# Designing a minibinder for a RinA family phage regulator

The target is a phage transcriptional regulator of the RinA family, from Bacillaceae, or possibly one domain of it.

Target sequence: MYTLQEISKSKRKKLVKNIEKHLKNYNNYKVAILNLSKQLEFIATNDNLEIFKESVDDDCEFQESVDKLASELQHIKLVKDSIDISLSELTELEYKFVQYRYFKNWTIEKSALEIGYSDKALFVIRNQVMDKLLISLGSVVYM

The 64-residue binder starts as: MSEEEMERIREEFAEIISNPDSSRDEIAALIKRIFRLLPTASEEQRLILRSMFSAAIDAYLARQ

Predicted complex (target, then binder):
């Protein structure tokens, strides 16, 4: 599954930092998907099309704007769905770690207390989670 | 887009949406402006604009 290429310590840190950024934005992605879906549905409805055609001078500019919205929706859905699949591969403990640290943005100390583990134990769990996510989120880590 | 443009659209949005007497045409004009700004927006700006876009659509549909 994983490539035979070695990941330098510096490259791993950069990829992990990007994974953490995506995890911290997970709830924002959920909201963005709902909003983008609503926007595209509104634009596609015949009664509303006149609003947008009058605001742009030609069909190329209009279609380019619509394509950008659709591309953005597909991109965000890809990232969000990839996170969902990756989370399904985590143990219950690893999932709670992600939930507390990134979805709820709790400190390490608060997360450790709630889970019932030491800060040292959470550090081990973090590394285990990131090793799994580097594999499962590989295509999206630079996004 | 510039932060000045972003602030102007946020103010326009707030004024139109908070006013129960805003016409359907005024809300449509707001929707047009947000739509035109989206391609020029940064990632952070786009998050805010999408939220305003959705709220403006809801307001437009509610007024018939």
């Amino acid at each position: 599954m994983y490539t035979l290429q070695e990941i330098s310590k510096s490259k791993r840190k950069k990829l992990v930092k990007n994974i953490e950024k995506h995890l911290k934005n997970y709830n924002n992605y959920k909201v963005a998907i709902l909003n983008l879906s609503k926007q595209l549905e509104f634009i596609a409805t015949n009664d509303n099309l006149e609003i947008f055609k009058e605001s742009v001078d030609d069909d190329c500019e209009f279609q380019e704007s619509v394509d950008k919205l659709a591309s953005e929706l597909q991109h965000i859905k890809l990232v969000k769905d990839s996170i969902d699949i990756s989370l399904s591969e985590l143990t219950e403990l690893e999932y709670k770690f992600v939930q507390y640290r990134y979805f709820k943005n709790w400190t390490i100390e608060k997360s450790a207390l709630e889970i019932g583990y030491s800060d040292k134990a959470l550090f081990v769990i973090r590394n285990q989670v990131m090793d799994k996510l580097l594999i499962s989120l590989g295509s999206v880590v630079y996004m | 887009m510039s932060e000045e443009e972003m602030e102007r659209i946020r103010e326009e949005f707030a004024e139109i949406i908070s006013n129960p007497d805003s016409s359907r045409d005024e809300i449509a004009a707001l929707i047009k402006r947000i739509f035109r700004l989206l391609p020029t927006a940064s990632e952070e700006q786009r998050l805010i604009l999408r939220s305003m876009f959705s709220a403006a659509i809801d307001a437009y549909l509610a007024r018939q």

The site is mostly helical. Target residues F42, I43, I51, F52, F62 and L69 offer nonpolar surface, while N35, K38, Q39, E54 and E72 offer hydrogen bonds and charge. The binder meets them with its second and third helices.

All structures and binding effects here are computed, not measured, and may be mistaken. Each variant is compared with the reference, the best design so far, and mutations always refer to the binder.

## 1. Position 54

S54→G leaves predicted affinity about the same. In helix 3, serine hydrogen-bonds to target N35, whereas glycine only grazes target Q39. That bond may be dispensable, or offset by new contacts such as binder F35 with target V66. The starting design remains the reference.

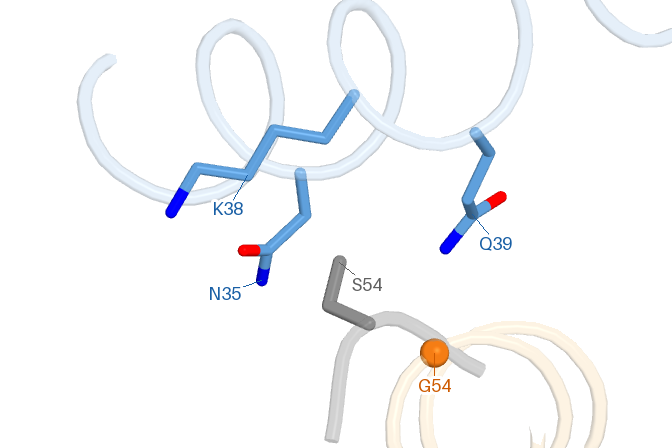
S54→G near target N35, K38 and Q39, with the old side chain gray, the new one orange and target residues blue. The close-ups each come from a single predicted structure, whose polar contacts are dashed; the text goes by what most predictions agree on, which may be fewer bonds.

## 2. Positions 32 and 36

K32→R + R36→L performs much like the reference in silico. In helix 2, arginine trades the lysine's salt bridge with target E54 for a hydrogen bond to the target's I51 backbone. Leucine has only glancing contacts where R36 rested on target S55. Neither mutation is kept.

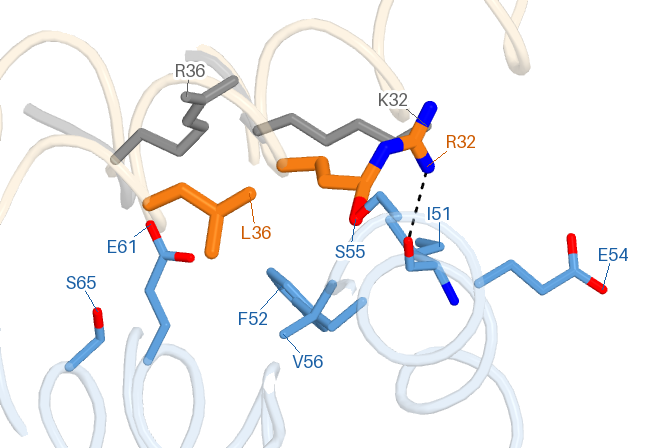
K32→R + R36→L beside target I51, E54 and S55.

## 3. Positions 46 and 50

R46→W + R50→V has little predicted effect on binding. Both helix 3 arginines give up salt bridges to target E72. Tryptophan instead lies against target L36, E72 and I76, and valine against N35 and L36. Nonpolar contact plausibly compensates for the lost charge pairing. The reference stands.

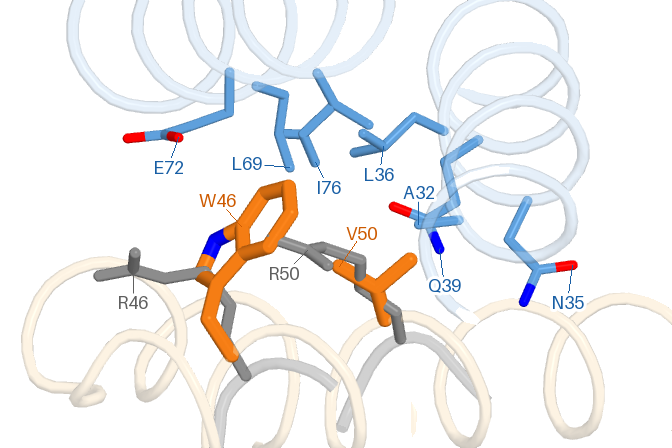
R46→W + R50→V near target L36, E72 and I76.

## 4. Positions 28 and 35

A28→R + F35→L is predicted to destabilize the complex and is dropped. In helix 2, A28 only brushes target I51, but F35 nestles among target I43, F52, F62, S65 and L69. The variant cannot be placed reliably. Leucine may underfill that pocket, though the bulky arginine could also be responsible.

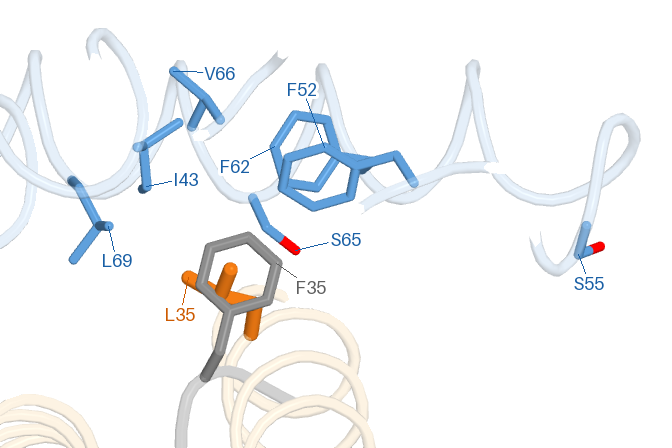
F35→L among target I43, F52, F62 and L69.

## 5. Positions 35 and 38

With F35→Y + L38→I, predicted affinity holds steady. Tyrosine keeps target F52 and hydrogen-bonds to S65, which may make up for losing I43, F62 and L69. Isoleucine gives up the leucine's faint contact with target L69. An aromatic substitute seems tolerated at 35, but the pair is not adopted.

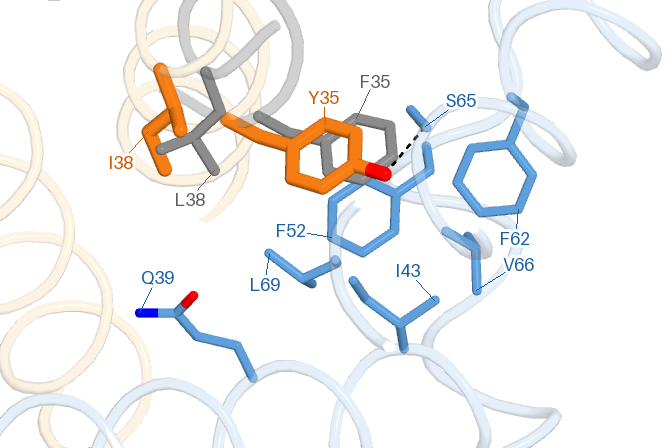
F35→Y + L38→I near target F52, S65 and L69.

## 6. Position 53

F53→Q outperforms the reference in silico. The helix 3 phenylalanine touches target Q39 and F52, while glutamine retains only Q39. Binder K32 picks up target F52 as binder I31 loses it. A polar side chain may suit the space beside Q39, but the contacts do not clearly explain the gain. This variant becomes the reference.

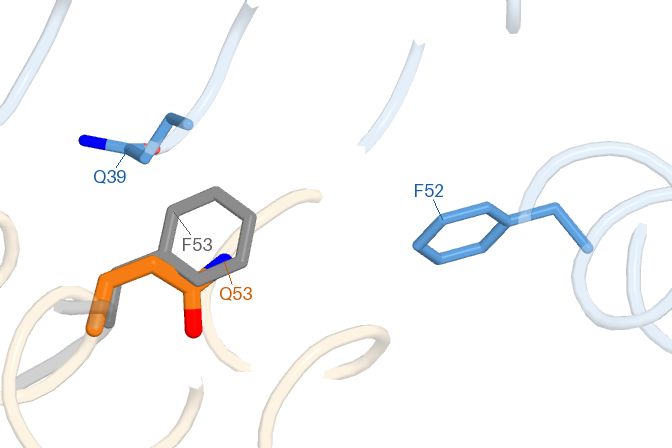
F53→Q beside target Q39 and F52.

## 7. Position 39

P39→W leaves the complex's predicted stability about unchanged. The helix 2 proline skims target S65 and K68. Tryptophan lies against target E64 and S65, with a backbone hydrogen bond to K68. Covering this polar patch seems to add little, and proline stays.

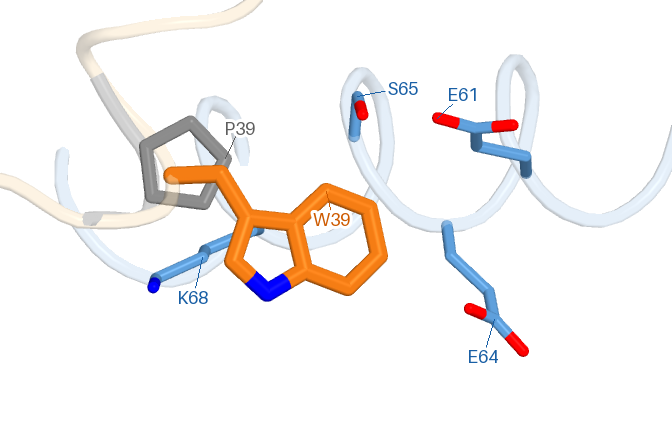
P39→W near target E64, S65 and K68.

## 8. Position 57

I57→P sharply decreases predicted affinity and is discarded. Isoleucine sits against target K38, Q39 and F42, and the variant has no dependable modelled arrangement. Proline lacks the amide hydrogen a helix needs, so it probably distorts helix 3 as well as removing those contacts.

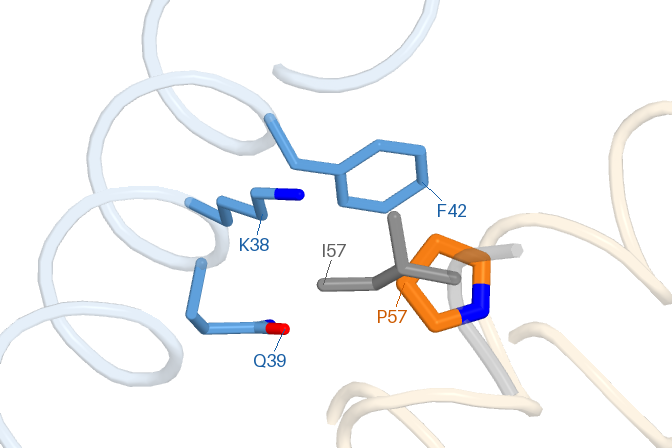
I57→P facing target K38, Q39 and F42.

## 9. Position 32

K32→I is predicted to diminish binding, so lysine stays. It lies along target I51 and F52 and hydrogen-bonds to the I51 backbone. With isoleucine, the binder's placement is uncertain. Since arginine is tolerated in variant 2, this position probably wants a long side chain with a polar, positive tip.

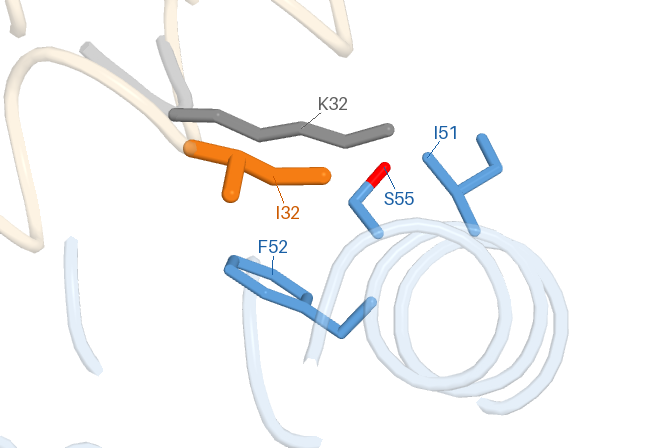
K32→I near target I51, F52 and S55.

## 10. Positions 35, 54 and 60

F35→M + S54→N + Y60→V underperforms by a wide margin in silico and is set aside. In the reference, F35 fills its pocket, S54 hydrogen-bonds to target N35 and K38, and Y60 leans on target F42. No trustworthy complex emerges for the variant. Losing two aromatic rings is a plausible cause, but no mutation is isolated.

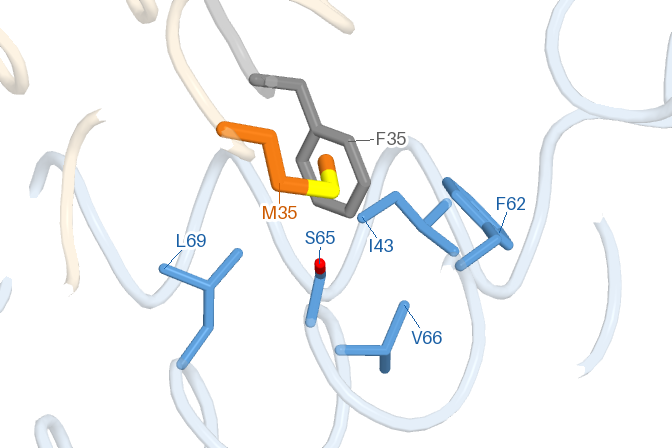
F35→M among target I43, F62, V66 and L69.

## 11. Positions 50 and 51

R50→W + S51→G is predicted to boost binding greatly. Arginine contacts target A32 and L36 and pairs with E72. Tryptophan forfeits that salt bridge but spans target A32, L36, E72 and I76, with a backbone hydrogen bond to Q39. Position 51 just grazes target N35 before and after. The broad ring covering nonpolar surface is the likelier cause, though it is not tested alone. Both mutations enter the reference.

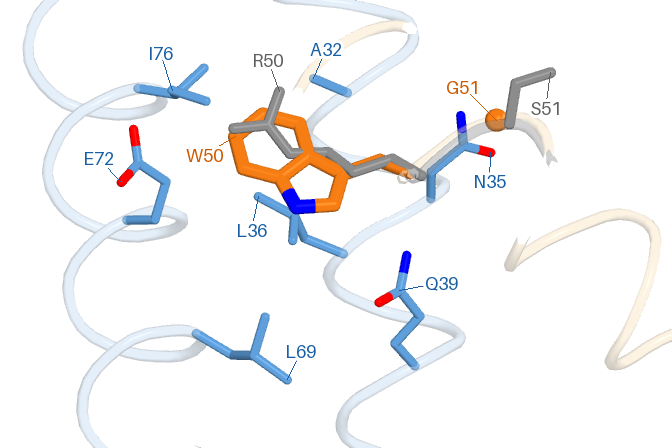
R50→W + S51→G near target A32, L36, E72 and I76.

## 12. Positions 38, 46 and 54

For L38→V + R46→G + S54→T, predicted affinity is lower, and the reference stands. Position 38 remains marginal, glycine loses the salt bridge to target E72, and threonine hydrogen-bonds to target N35 and Q39 instead of N35 and K38. Unlike tryptophan in variant 3, glycine offers nothing in place of R46, which may matter, although the effects cannot be separated.

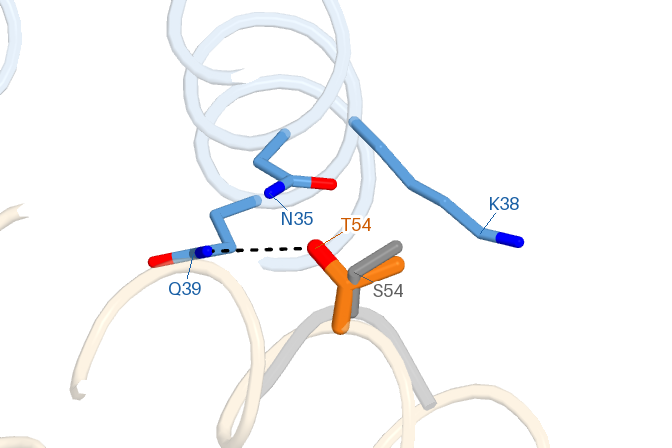
S54→T beside target N35, K38 and Q39.

## 13. Position 43

E43→Q makes no appreciable difference to predicted affinity. The helix 3 glutamate forms a salt bridge with target K21, whereas glutamine only brushes K21 and Y29. This peripheral charge pair appears to be worth little. The mutation is not retained.

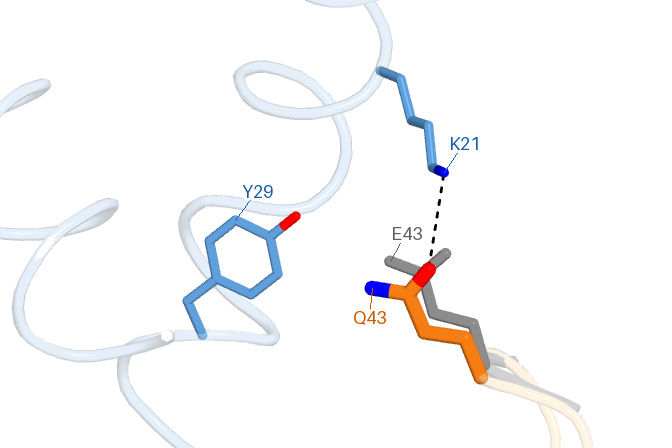
E43→Q near target K21 and Y29.

## 14. Positions 36, 46 and 61

R36→A + R46→K + L61→M underperforms in silico and is dropped. Alanine loses the arginine's contact and backbone hydrogen bond with target S55. Lysine keeps the salt bridge to target E72 but sits near the like-charged K68, and methionine preserves contact with target F42. Repulsion or lost contact could contribute, though leucine at 36 is tolerated in variant 2.

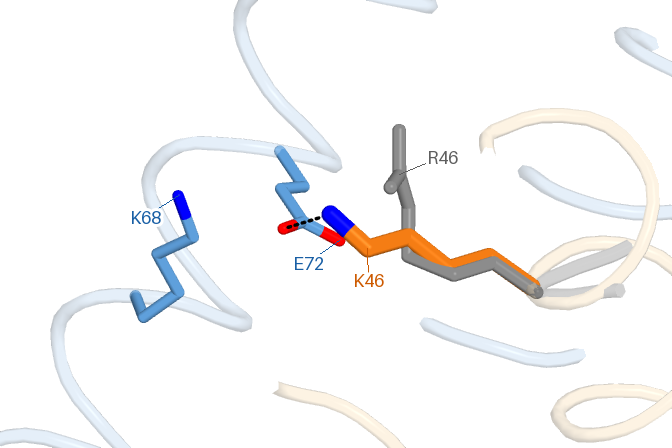
R46→K near target K68 and E72.

## 15. Positions 31, 43 and 47

I31→M + E43→L + L47→F is predicted to stabilize the complex. In helix 2, methionine adds target I51 to the isoleucine's F42 and F52 contacts. Leucine at 43 gives up the salt bridge to target K21. In helix 3, L47 reaches only target N28, while phenylalanine spreads across N25, N28, Y29 and A32. Broader coverage at 31 and 47 probably helps, but the credit cannot be divided. All three mutations join the reference.

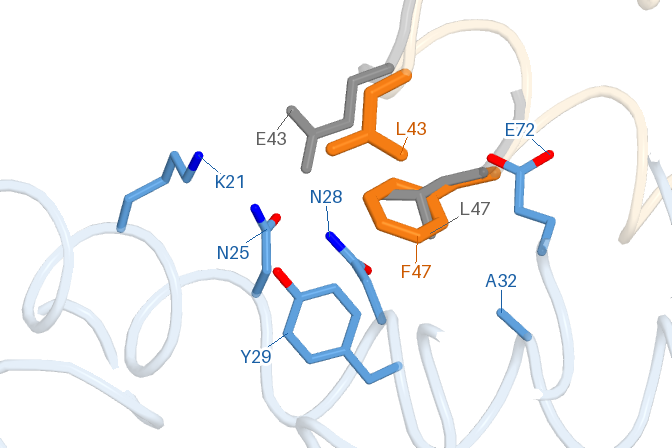
E43→L + L47→F near target K21, N25, N28, Y29 and A32.

## 16. Positions 32 and 61

K32→R + L61→R leaves predicted affinity essentially level. Arginine at 32 keeps the lysine's contacts with target I51 and E54, adding S55 and a salt bridge to E54. Arginine at 61, in helix 3, largely loses the leucine's contact with target F42. The effects may cancel or both be small, and neither mutation is kept.

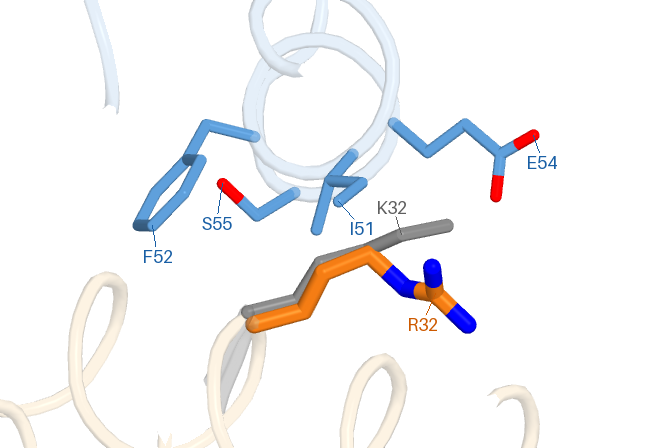
K32→R beside target I51, E54 and S55.

## 17. Positions 58 and 61

D58→E + L61→A matches the reference in silico. Glutamate preserves the aspartate's salt bridge with target K38, while alanine no longer reaches target F42. Either acid seems to serve at 58, and the leucine's contact looks expendable. The reference is unchanged.

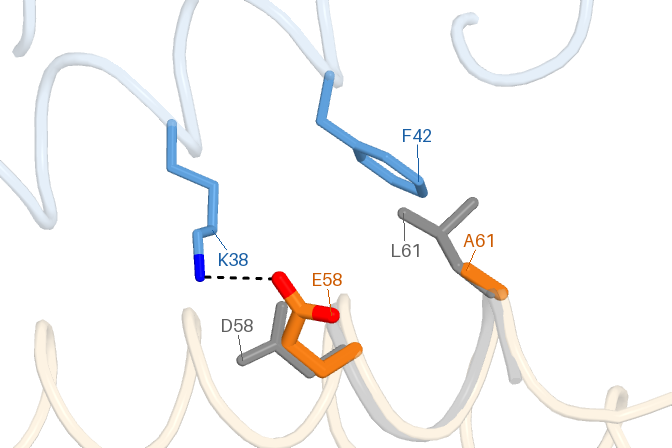
D58→E + L61→A near target K38 and F42.

## 18. Position 61

L61→R alone has little effect on predicted binding and is not adopted. Where leucine rests on target F42, arginine only skims K38 and F42. This supports a permissive position and suggests that K32→R is also nearly neutral in variant 16.

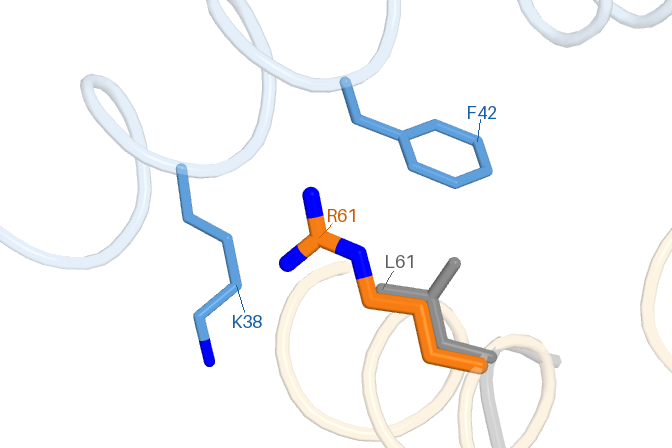
L61→R beside target K38 and F42.

## 19. Positions 32 and 38

With K32→R + L38→Q, predicted affinity stays about level. Arginine again forms a salt bridge with target E54. Glutamine swaps a faint contact with target L69 for a hydrogen bond to target Q39, which also gains a bond from binder Q53 but loses one to the binder's W50 backbone. The rearranged polar contacts bring no evident net benefit, so the reference stands.

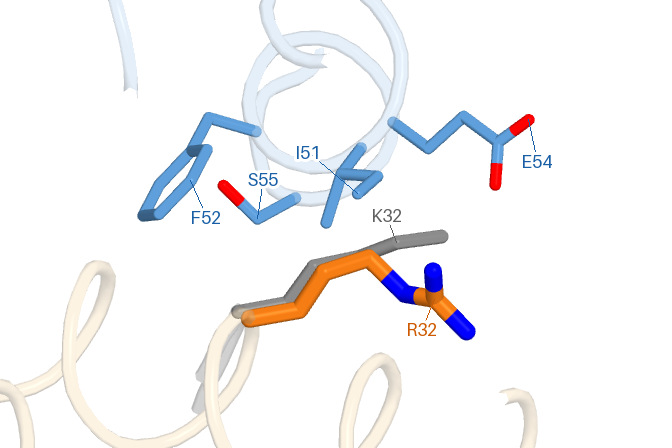
K32→R near target I51, F52, E54 and S55.

## What the predictions favor

The best design is variant 15, which carries I31→M + E43→L + L47→F + R50→W + S51→G + F53→Q. It far outperforms the starting design in silico, and its interface is modelled with confidence.

Final sequence: MSEEEMERIREEFAEIISNPDSSRDEIAALMKRIFRLLPTASLEQRFILWGMQSAAIDAYLARQ

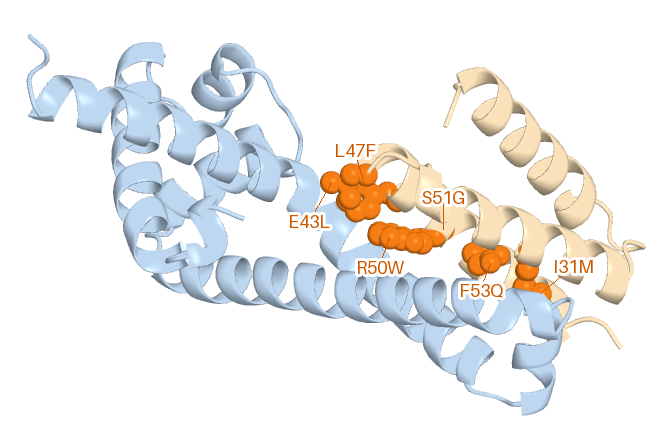
The final complex, with the target pale blue, the binder pale orange and side chains that differ from the start as orange spheres.

The predictions favor broad nonpolar coverage from both helices. On helix 2, that means an aromatic ring at 35 among target F52, F62 and L69, and methionine at 31 against target F42, I51 and F52. On helix 3, it means phenylalanine at 47 by target Y29, tryptophan at 50 over target L36 and I76, and I57 and Y60 against target F42. Evidence for most of these comes from combined mutations.

Among polar positions, they favor lysine or arginine at 32 near target I51 and E54, and glutamine over phenylalanine at 53 beside target Q39. The best design also keeps R46 against target E72, S54 by target N35, and an acid at 58 for target K38. Binder positions 39, 43 and 61 appear permissive, and extra salt bridges or hydrogen bonds do not reliably raise predicted affinity.

The predictions argue against proline at 57 and isoleucine at 32. Less directly, they discourage removing the aromatic rings at 35 and 60, or replacing R46 with glycine or lysine.